# Nanobody replacements against a Carnobacterium DUF2969 protein

The surface covered by this nanobody, on the DUF2969 domain-containing protein from Carnobacterium, consisted of an exposed strand near the N terminus and the largely hydrophobic face of the C-terminal helix. All structures and outcomes here were computed from models of the binding interface, not measured.

Target sequence: MSKGNKKIQVEVKETPNNREGFVELELYVNDEKIGQLQQEEGQTVTVKTNSGTESKVRTVDEGINKLIMDYNLYQM

Starting nanobody (VHH): DVQLVESGGGLVQPGGSLRLSCAASGFTSNILAMGWFRQAPGKEREFIGAINWRTGSTWYAYSEKGRFTISRDNSKNTLYLQMNSLRPEDTAVYYCAAFEFNLRSFILTRYWGQGTLVTVSS

Predicted complex (target, then binder):
Amino acid sequence: MSKGNKKIQVEVKETPNNREGFVELELYVNDEKIGQLQQEEGQTVTVKTNSGTESKVRTVDEGINKLIMDYNLYQM
Amino acid sequence: DVQLVESGGGLVQPGGSLRLSCAASGFTSNILAMGWFRQAPGKEREFIGAINWRTGSTWYAYSEKGRFTISRDNSKNTLYLQMNSLRPEDTAVYYCAAFEFNLRSFILTRYWGQGTLVTVSS
Repeated sequence: MSKGNKKIQVEVKETPNNREGFVELELYVNDEKIGQLQQEEGQTVTVKTNSGTESKVRTVDEGINKLIMDYNLYQM
Repeated sequence: DVQLVESGGGLVQPGGSLRLSCAASGFTSNILAMGWFRQAPGKEREFIGAINWRTGSTWYAYSEKGRFTISRDNSKNTLYLQMNSLRPEDTAVYYCAAFEFNLRSFILTRYWGQGTLVTVSS
């Protein structure tokens, strides 16, 4: 209401590359991809933004948070 | 709900310094980051920089040239913006923002403060 307190639904989708021991997720806002992450079982999570920036985090949840943070702070 | 109150704005001469504060209340465990934005009259809102609330890591808009520093005091849920070497083009309303992200619902919520005016003028 006041200065644009805004709620946005983020979609988290598995890709066709998902398989036993390998997770790949893509994140979308308003049907636009904002980034992705992948994890081999037992390894760190690789986070990729649309700009091609890569980073490593420890968990999938941390990866999701990082993609949201990168998207939100520059797109708002 | 998160509530943000900025303070510390005012009139300052070119070359001067000012420290802005943003007191936050109503934080949940879902707070991801806080940051500073500004909006000069007739211009679009501009990102200045942000801090990861969980790690304390900071980053700044690429155009920022090292004159501004973001810090926090976790014990007071307060975000700071230290501004040095101020110029007339820094005149703007400065806004604090907070970002919540719920990992269960995947809902991202952005909160704004009311803003504090900084005027840089002789």

Residues were numbered sequentially along each chain, without an antibody numbering scheme. In the starting model, CDR3 ran alongside the target's strand, with binder F106, L108 and R110 forming backbone hydrogen bonds to target V10, I8 and K6, respectively. Binder F101, L103 and L108 leaned on the helix, while CDR1 and CDR2 gathered around target M69. Each mutant was made from, and compared with, the best design so far, called the template.

## 1. N52D

Binder N52, in CDR2, rested against M69 on the target's helix. With N52D, predicted binding to the target got better, and this mutant became the template.

D52 still touched target M69. Elsewhere, binder L108 gained side-chain contacts with target I8 and Y71, while binder F99 left target L73. Aspartate adds a negative charge with little change in shape, and its unchanged local contact did not explain the gain.

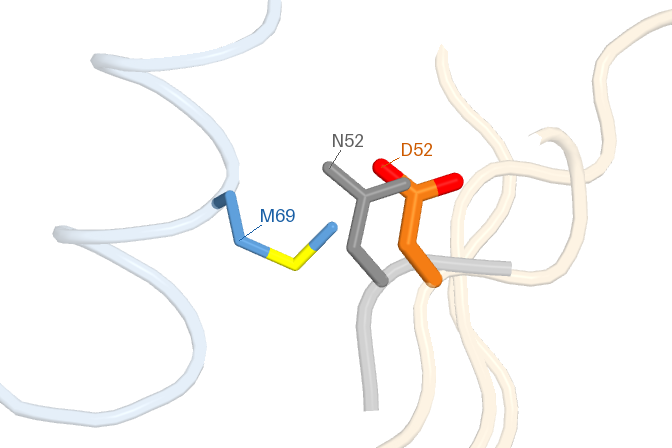
N52D beside target M69, with the old side chain in gray, the new one in orange and the target in blue. These views use one predicted model apiece and draw its polar contacts as dashes; the text counts only contacts that most of the models share.

## 2. L108F and T109Q

In CDR3, binder L108 sat among target I8, I68, Y71 and N72, and binder T109 touched target K7. For this double mutant, the modelled affinity declined sharply, and neither replacement was kept.

Q109 stayed on target K7, but F108 lost target Y71. Binder R110 lost its backbone bond to target K6, and binder L103 came away from target I64 and N65. Added bulk may have displaced the loop, although this mutant alone could not show which replacement was responsible.

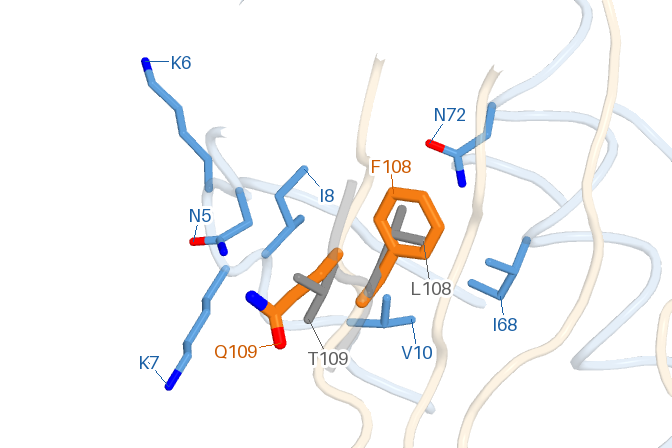
L108F and T109Q with target residues including K7, I8, I68 and N72.

## 3. A33L

The methyl group of binder A33, in CDR1, touched target M69. The A33L mutant's affinity was estimated to be lower than the template's, so alanine stayed.

L33 reached the same methionine, but binder A50 lost target L73. Near target K3, binder W112 gained a contact and binder R45 brought a like charge close. The larger side chain probably shifted how the nanobody sat on the helix.

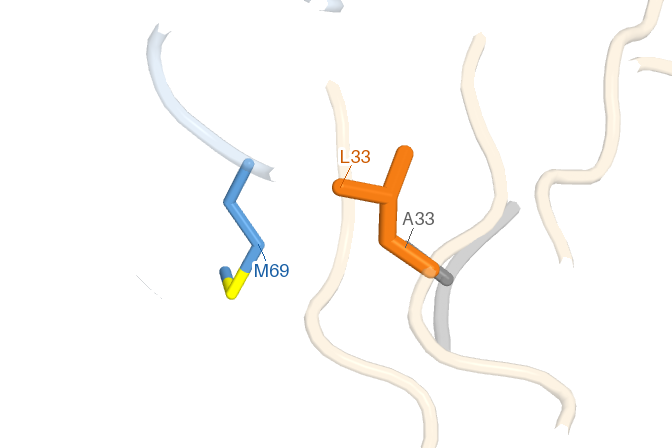
A33L next to target M69.

## 4. A33L and L108F

Binder A33 lay against target M69, while binder L108 bridged the target's strand and helix. Together, A33L and L108F were predicted to weaken the interaction greatly, and the template was unchanged.

Both new residues kept the old partners, and F108 added target V10. However, binder F47, A50 and T109 lost target Y74, L73 and K7, respectively. Two enlarged side chains may have held the surrounding surfaces apart.

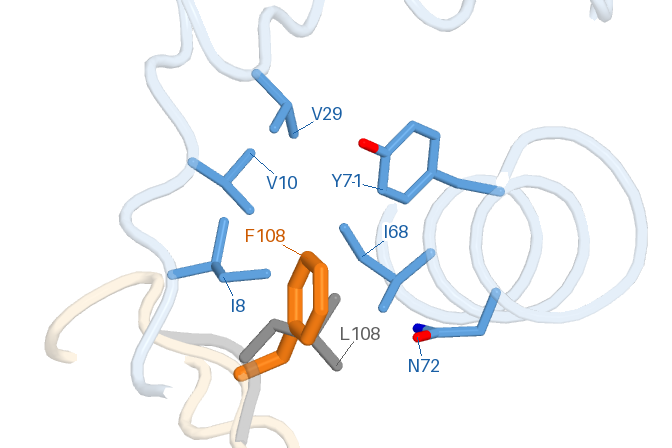
The L108F replacement of this pair, with target I8, V10, I68, Y71 and N72.

## 5. F99Y and I107N

In CDR3, binder F99 contacted target N72, and binder I107 lay along target K7. When it came to F99Y with I107N, computed binding got much worse, and both were dropped.

The mutant could not be placed reliably on the target, so its contacts were unknown. The tyrosine hydroxyl may have lacked room, or asparagine may have been a poor partner for the lysine's hydrocarbon stem. The two effects could not be separated.

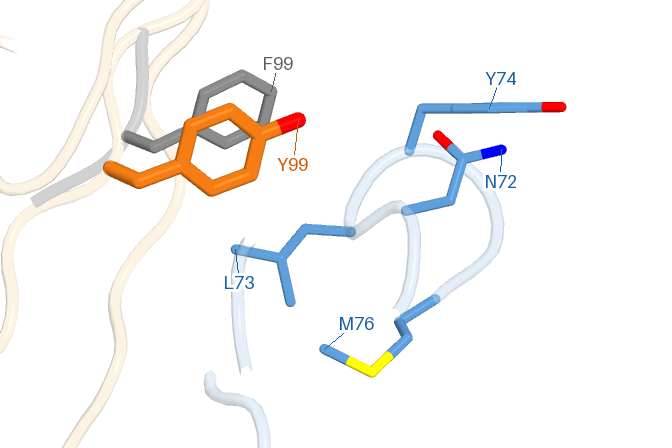
The F99Y replacement of this pair, with target N72, L73, Y74 and M76.

## 6. L108F

Binder L108, nestled among target I8, I68, Y71 and N72, was now replaced on its own. For the L108F mutant, predicted affinity fell steeply, and leucine was retained.

No dependable binding arrangement emerged. Phenylalanine alone was enough to cause a large loss, plausibly because its broad, rigid ring fitted poorly between strand and helix. It probably contributed to the losses in mutants 2 and 4 as well.

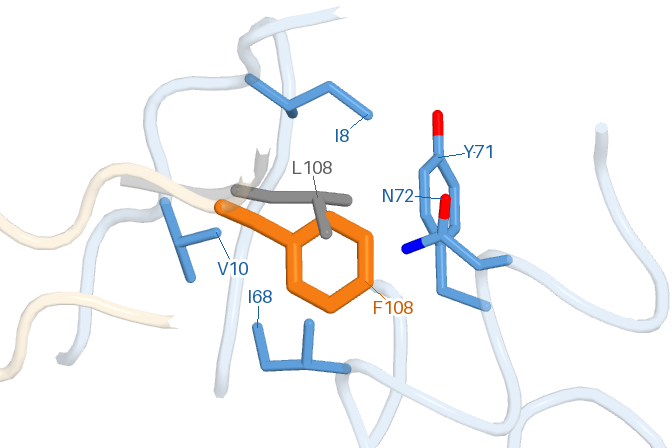
L108F amid target I8, V10, I68, Y71 and N72.

## 7. F106L

Binder F106 paired its backbone with target V10 and laid its ring over target V10 and V12. The F106L mutant's affinity was estimated to be close to that of the template, which stayed in place.

L106 preserved these contacts and added a hydrogen bond from its backbone to target Q9, while binder R110 came near the like-charged target K6. Covering the two valines apparently did not require an aromatic ring.

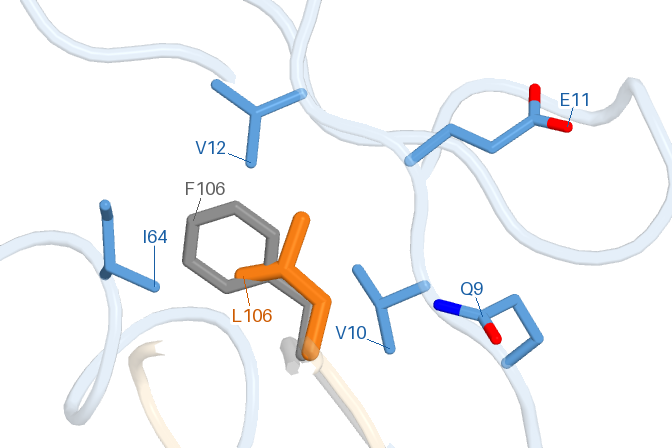
F106L with target Q9, V10, E11, V12 and I64.

## 8. L108W

Tryptophan replaced binder L108, which linked target I8 on the strand to I68, Y71 and N72 on the helix. L108W was expected to weaken the interaction severely and was not carried forward.

The modelling left the nanobody's position uncertain. Tryptophan is larger still than phenylalanine, so the result supported the idea of a tightly limited space.

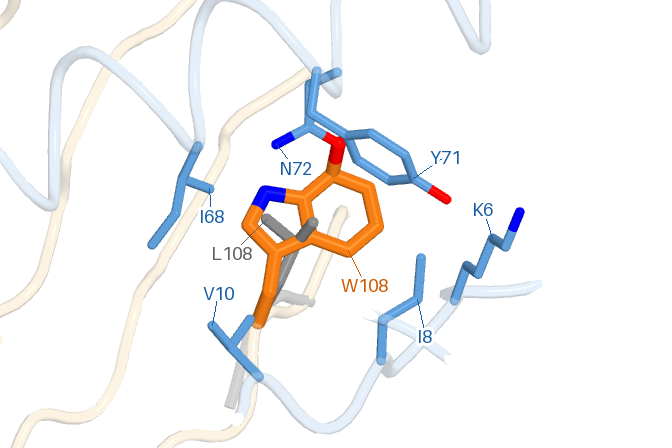
L108W with target K6, I8, V10, I68, Y71 and N72.

## 9. L108I

Binder L108, in contact with target I8, I68, Y71 and N72, was exchanged for its isomer. With L108I, predicted binding stayed about where it was, and the template kept leucine.

I108 held the backbone bond to target I8 and most of the packing, trading target N72 for V10. The site seemed to tolerate different branching in an aliphatic side chain of the same volume.

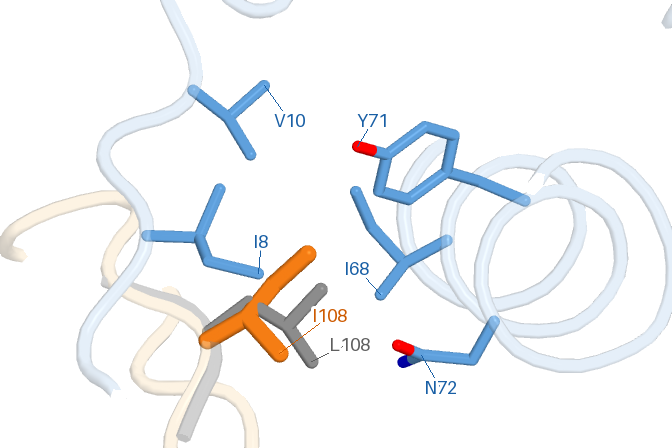
L108I among target I8, V10, I68, Y71 and N72.

## 10. F101V

The ring of binder F101, in CDR3, spanned target V10, I64 and I68. For the F101V mutant, computed affinity dropped a long way, so phenylalanine remained.

There was no trustworthy model of this complex. Valine is hydrophobic but much shorter, and it probably could not fill the space between the target's strand and helix.

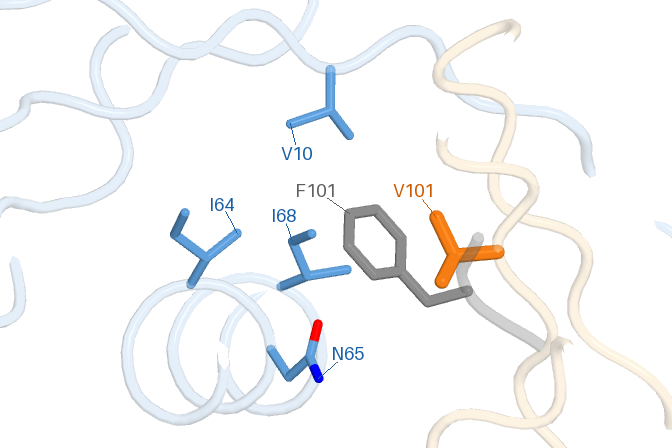
F101V with target V10, I64, N65 and I68.

## 11. R110D

Binder R110 formed a backbone bond with target K6 and touched target I8 and M76. The R110D mutant's affinity was estimated to be below the template's, and the replacement was set aside.

D110 kept the backbone pairing and target M76, and added packing and a hydrogen bond with target K6. It lost target I8, however, and binder F47 lost target Y74. A negative charge beside a lysine might have seemed attractive, but arginine's reach apparently mattered more.

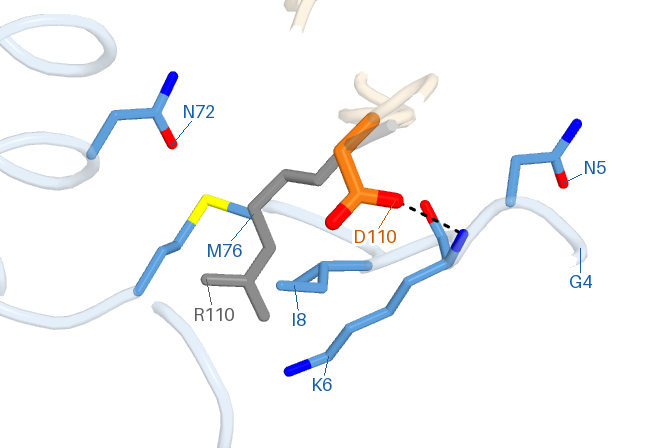
R110D with target residues including K6, I8, N72 and M76.

## 12. W59Y and R110L

Binder W59, in CDR2, covered target M69 and L73, while binder R110 met target K6, I8 and M76. The combination of W59Y and R110L was predicted to strengthen the interaction, and both joined N52D in the template.

Y59 retained target L73 but not M69, and L110 retained target M76 and the K6 backbone bond but not I8. Binder T109 gained a contact with target N5 and a hydrogen bond to target K7. This comparison alone could not assign the gain to either replacement.

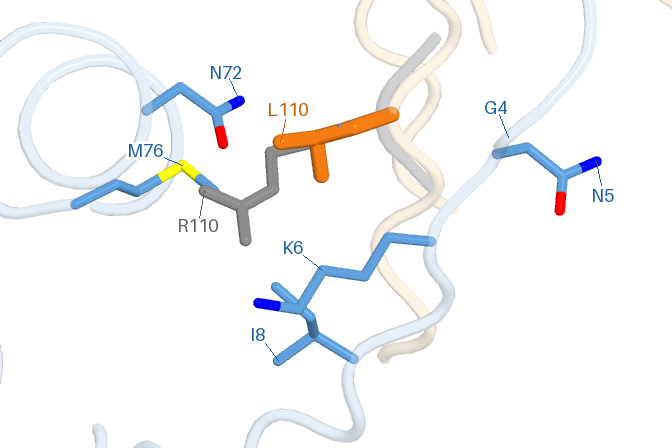
The R110L replacement of this pair, with target N5, K6, I8, N72 and M76.

## 13. L108F

In the updated template, binder L108 still touched target I8, I68, Y71 and N72. With L108F in this setting, modelled binding got far worse, and leucine again stayed.

The prediction did not settle on a reliable complex. The replacements at binder positions 59 and 110 had apparently made no extra room for a ring here.

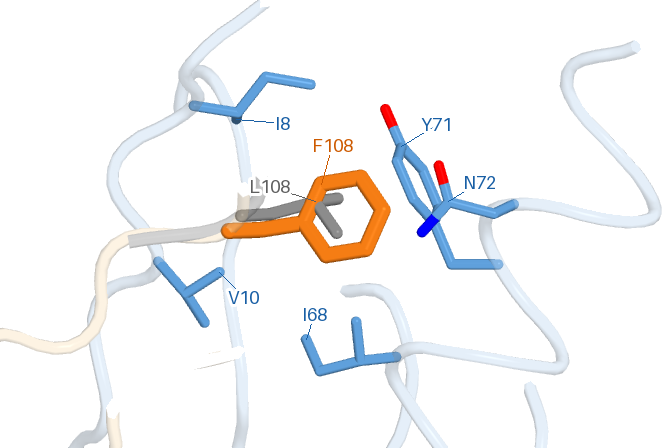
L108F with target I8, V10, I68, Y71 and N72.

## 14. L32I

Binder L32, in CDR1, lay across N65, I68 and M69 of the target's helix. For the L32I mutant, predicted affinity declined, and the template was retained.

I32 touched only target I68. Isoleucine branches closer to the backbone, which probably drew its bulk away from the other two residues. The exchange that was tolerated at binder position 108 thus carried a cost here.

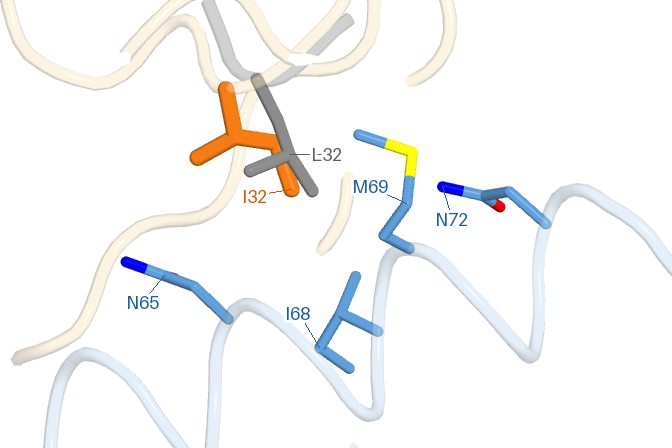
L32I beside target N65, I68, M69 and N72.

## 15. Y59W and Y111Q

Binder Y59 rested on target L73, and binder Y111, in CDR3, on target N5. The double mutant's affinity was estimated to be much lower than the template's, so both tyrosines were kept.

W59 regained target M69, and Q111 exchanged packing on target N5 for a hydrogen bond. Despite new contacts elsewhere, binder T109 lost target N5 and its hydrogen bond to target K7, and binder L103 lost target N65. Either the larger ring at position 59 or the missing ring at 111 could have contributed.

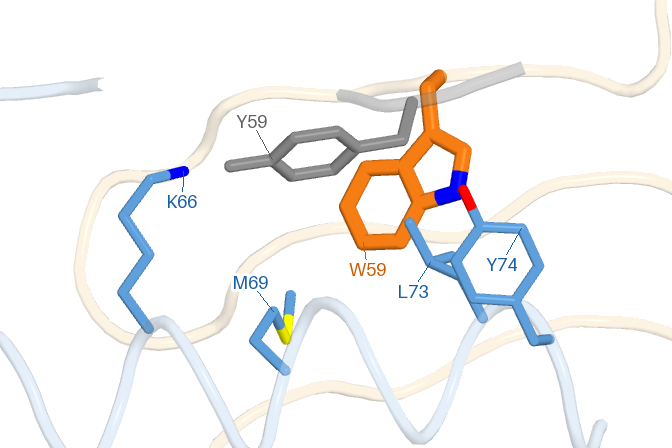
The Y59W replacement of this pair, with target K66, M69, L73 and Y74.

## 16. L110R

Binder L110, which paired with the backbone of target K6 and touched target M76, was returned to arginine. L110R was predicted to strengthen the interaction greatly, and this mutant became the template.

R110 kept both contacts and formed a hydrogen bond to target N72, despite lying near the positive charge of target K6. Binder Y59 gained target M69, and framework residues Y60 and Y62 engaged target Y74, although binder L32 and T109 shed some contacts. Arginine's length and polar tip probably offered what neither leucine nor aspartate could.

This mutant differed from mutant 1 only by W59Y. The gain in mutant 12 could therefore be traced to the tyrosine, which had masked the cost of R110L.

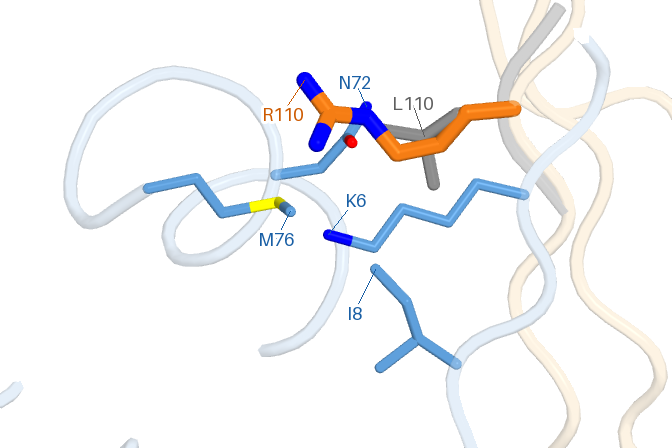
L110R with target K6, I8, N72 and M76.

## The resulting design

The best design overall was mutant 16, which carried N52D and W59Y. It was predicted to bind far better than the starting nanobody, and its interface was modelled with confidence.

Final sequence: DVQLVESGGGLVQPGGSLRLSCAASGFTSNILAMGWFRQAPGKEREFIGAIDWRTGSTYYAYSEKGRFTISRDNSKNTLYLQMNSLRPEDTAVYYCAAFEFNLRSFILTRYWGQGTLVTVSS

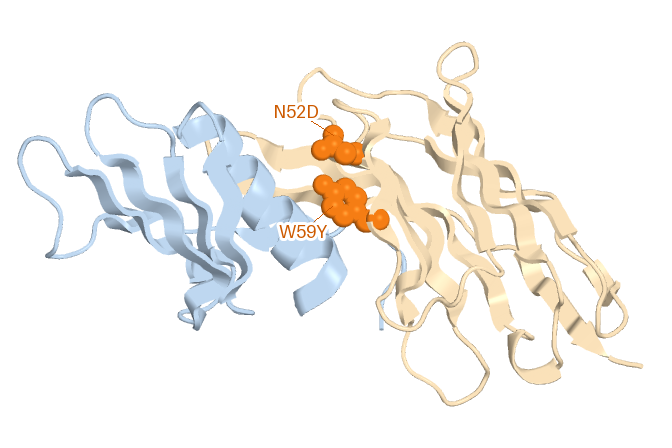
The whole final complex, with the target in pale blue, the binder in pale orange and the side chains changed by N52D and W59Y as orange spheres.

## What the predictions favored for this target

The predictions favored a CDR3 that paired with the target's strand through the backbone of binder positions 106, 108 and 110, while fitting hydrophobic side chains between strand and helix. Position 101 did far better with phenylalanine than valine, 108 accepted leucine or isoleucine, and 106 accepted phenylalanine or leucine. At 110, long, polar arginine was preferred even beside a target lysine.

Along the helix, around target M69 and L73, the favored binder residues were leucine at 32, a small alanine at 33, aspartate at 52 and tyrosine at 59. The binder's framework extended this patch to target Y74.

The models argued most strongly against aromatic rings at binder position 108 and a short side chain at 101. They also disfavored leucine or aspartate at 110, leucine at 33 and isoleucine at 32. F99Y, I107N, T109Q and Y111Q appeared only in pairs with much weaker predicted binding, so their individual effects remained unresolved.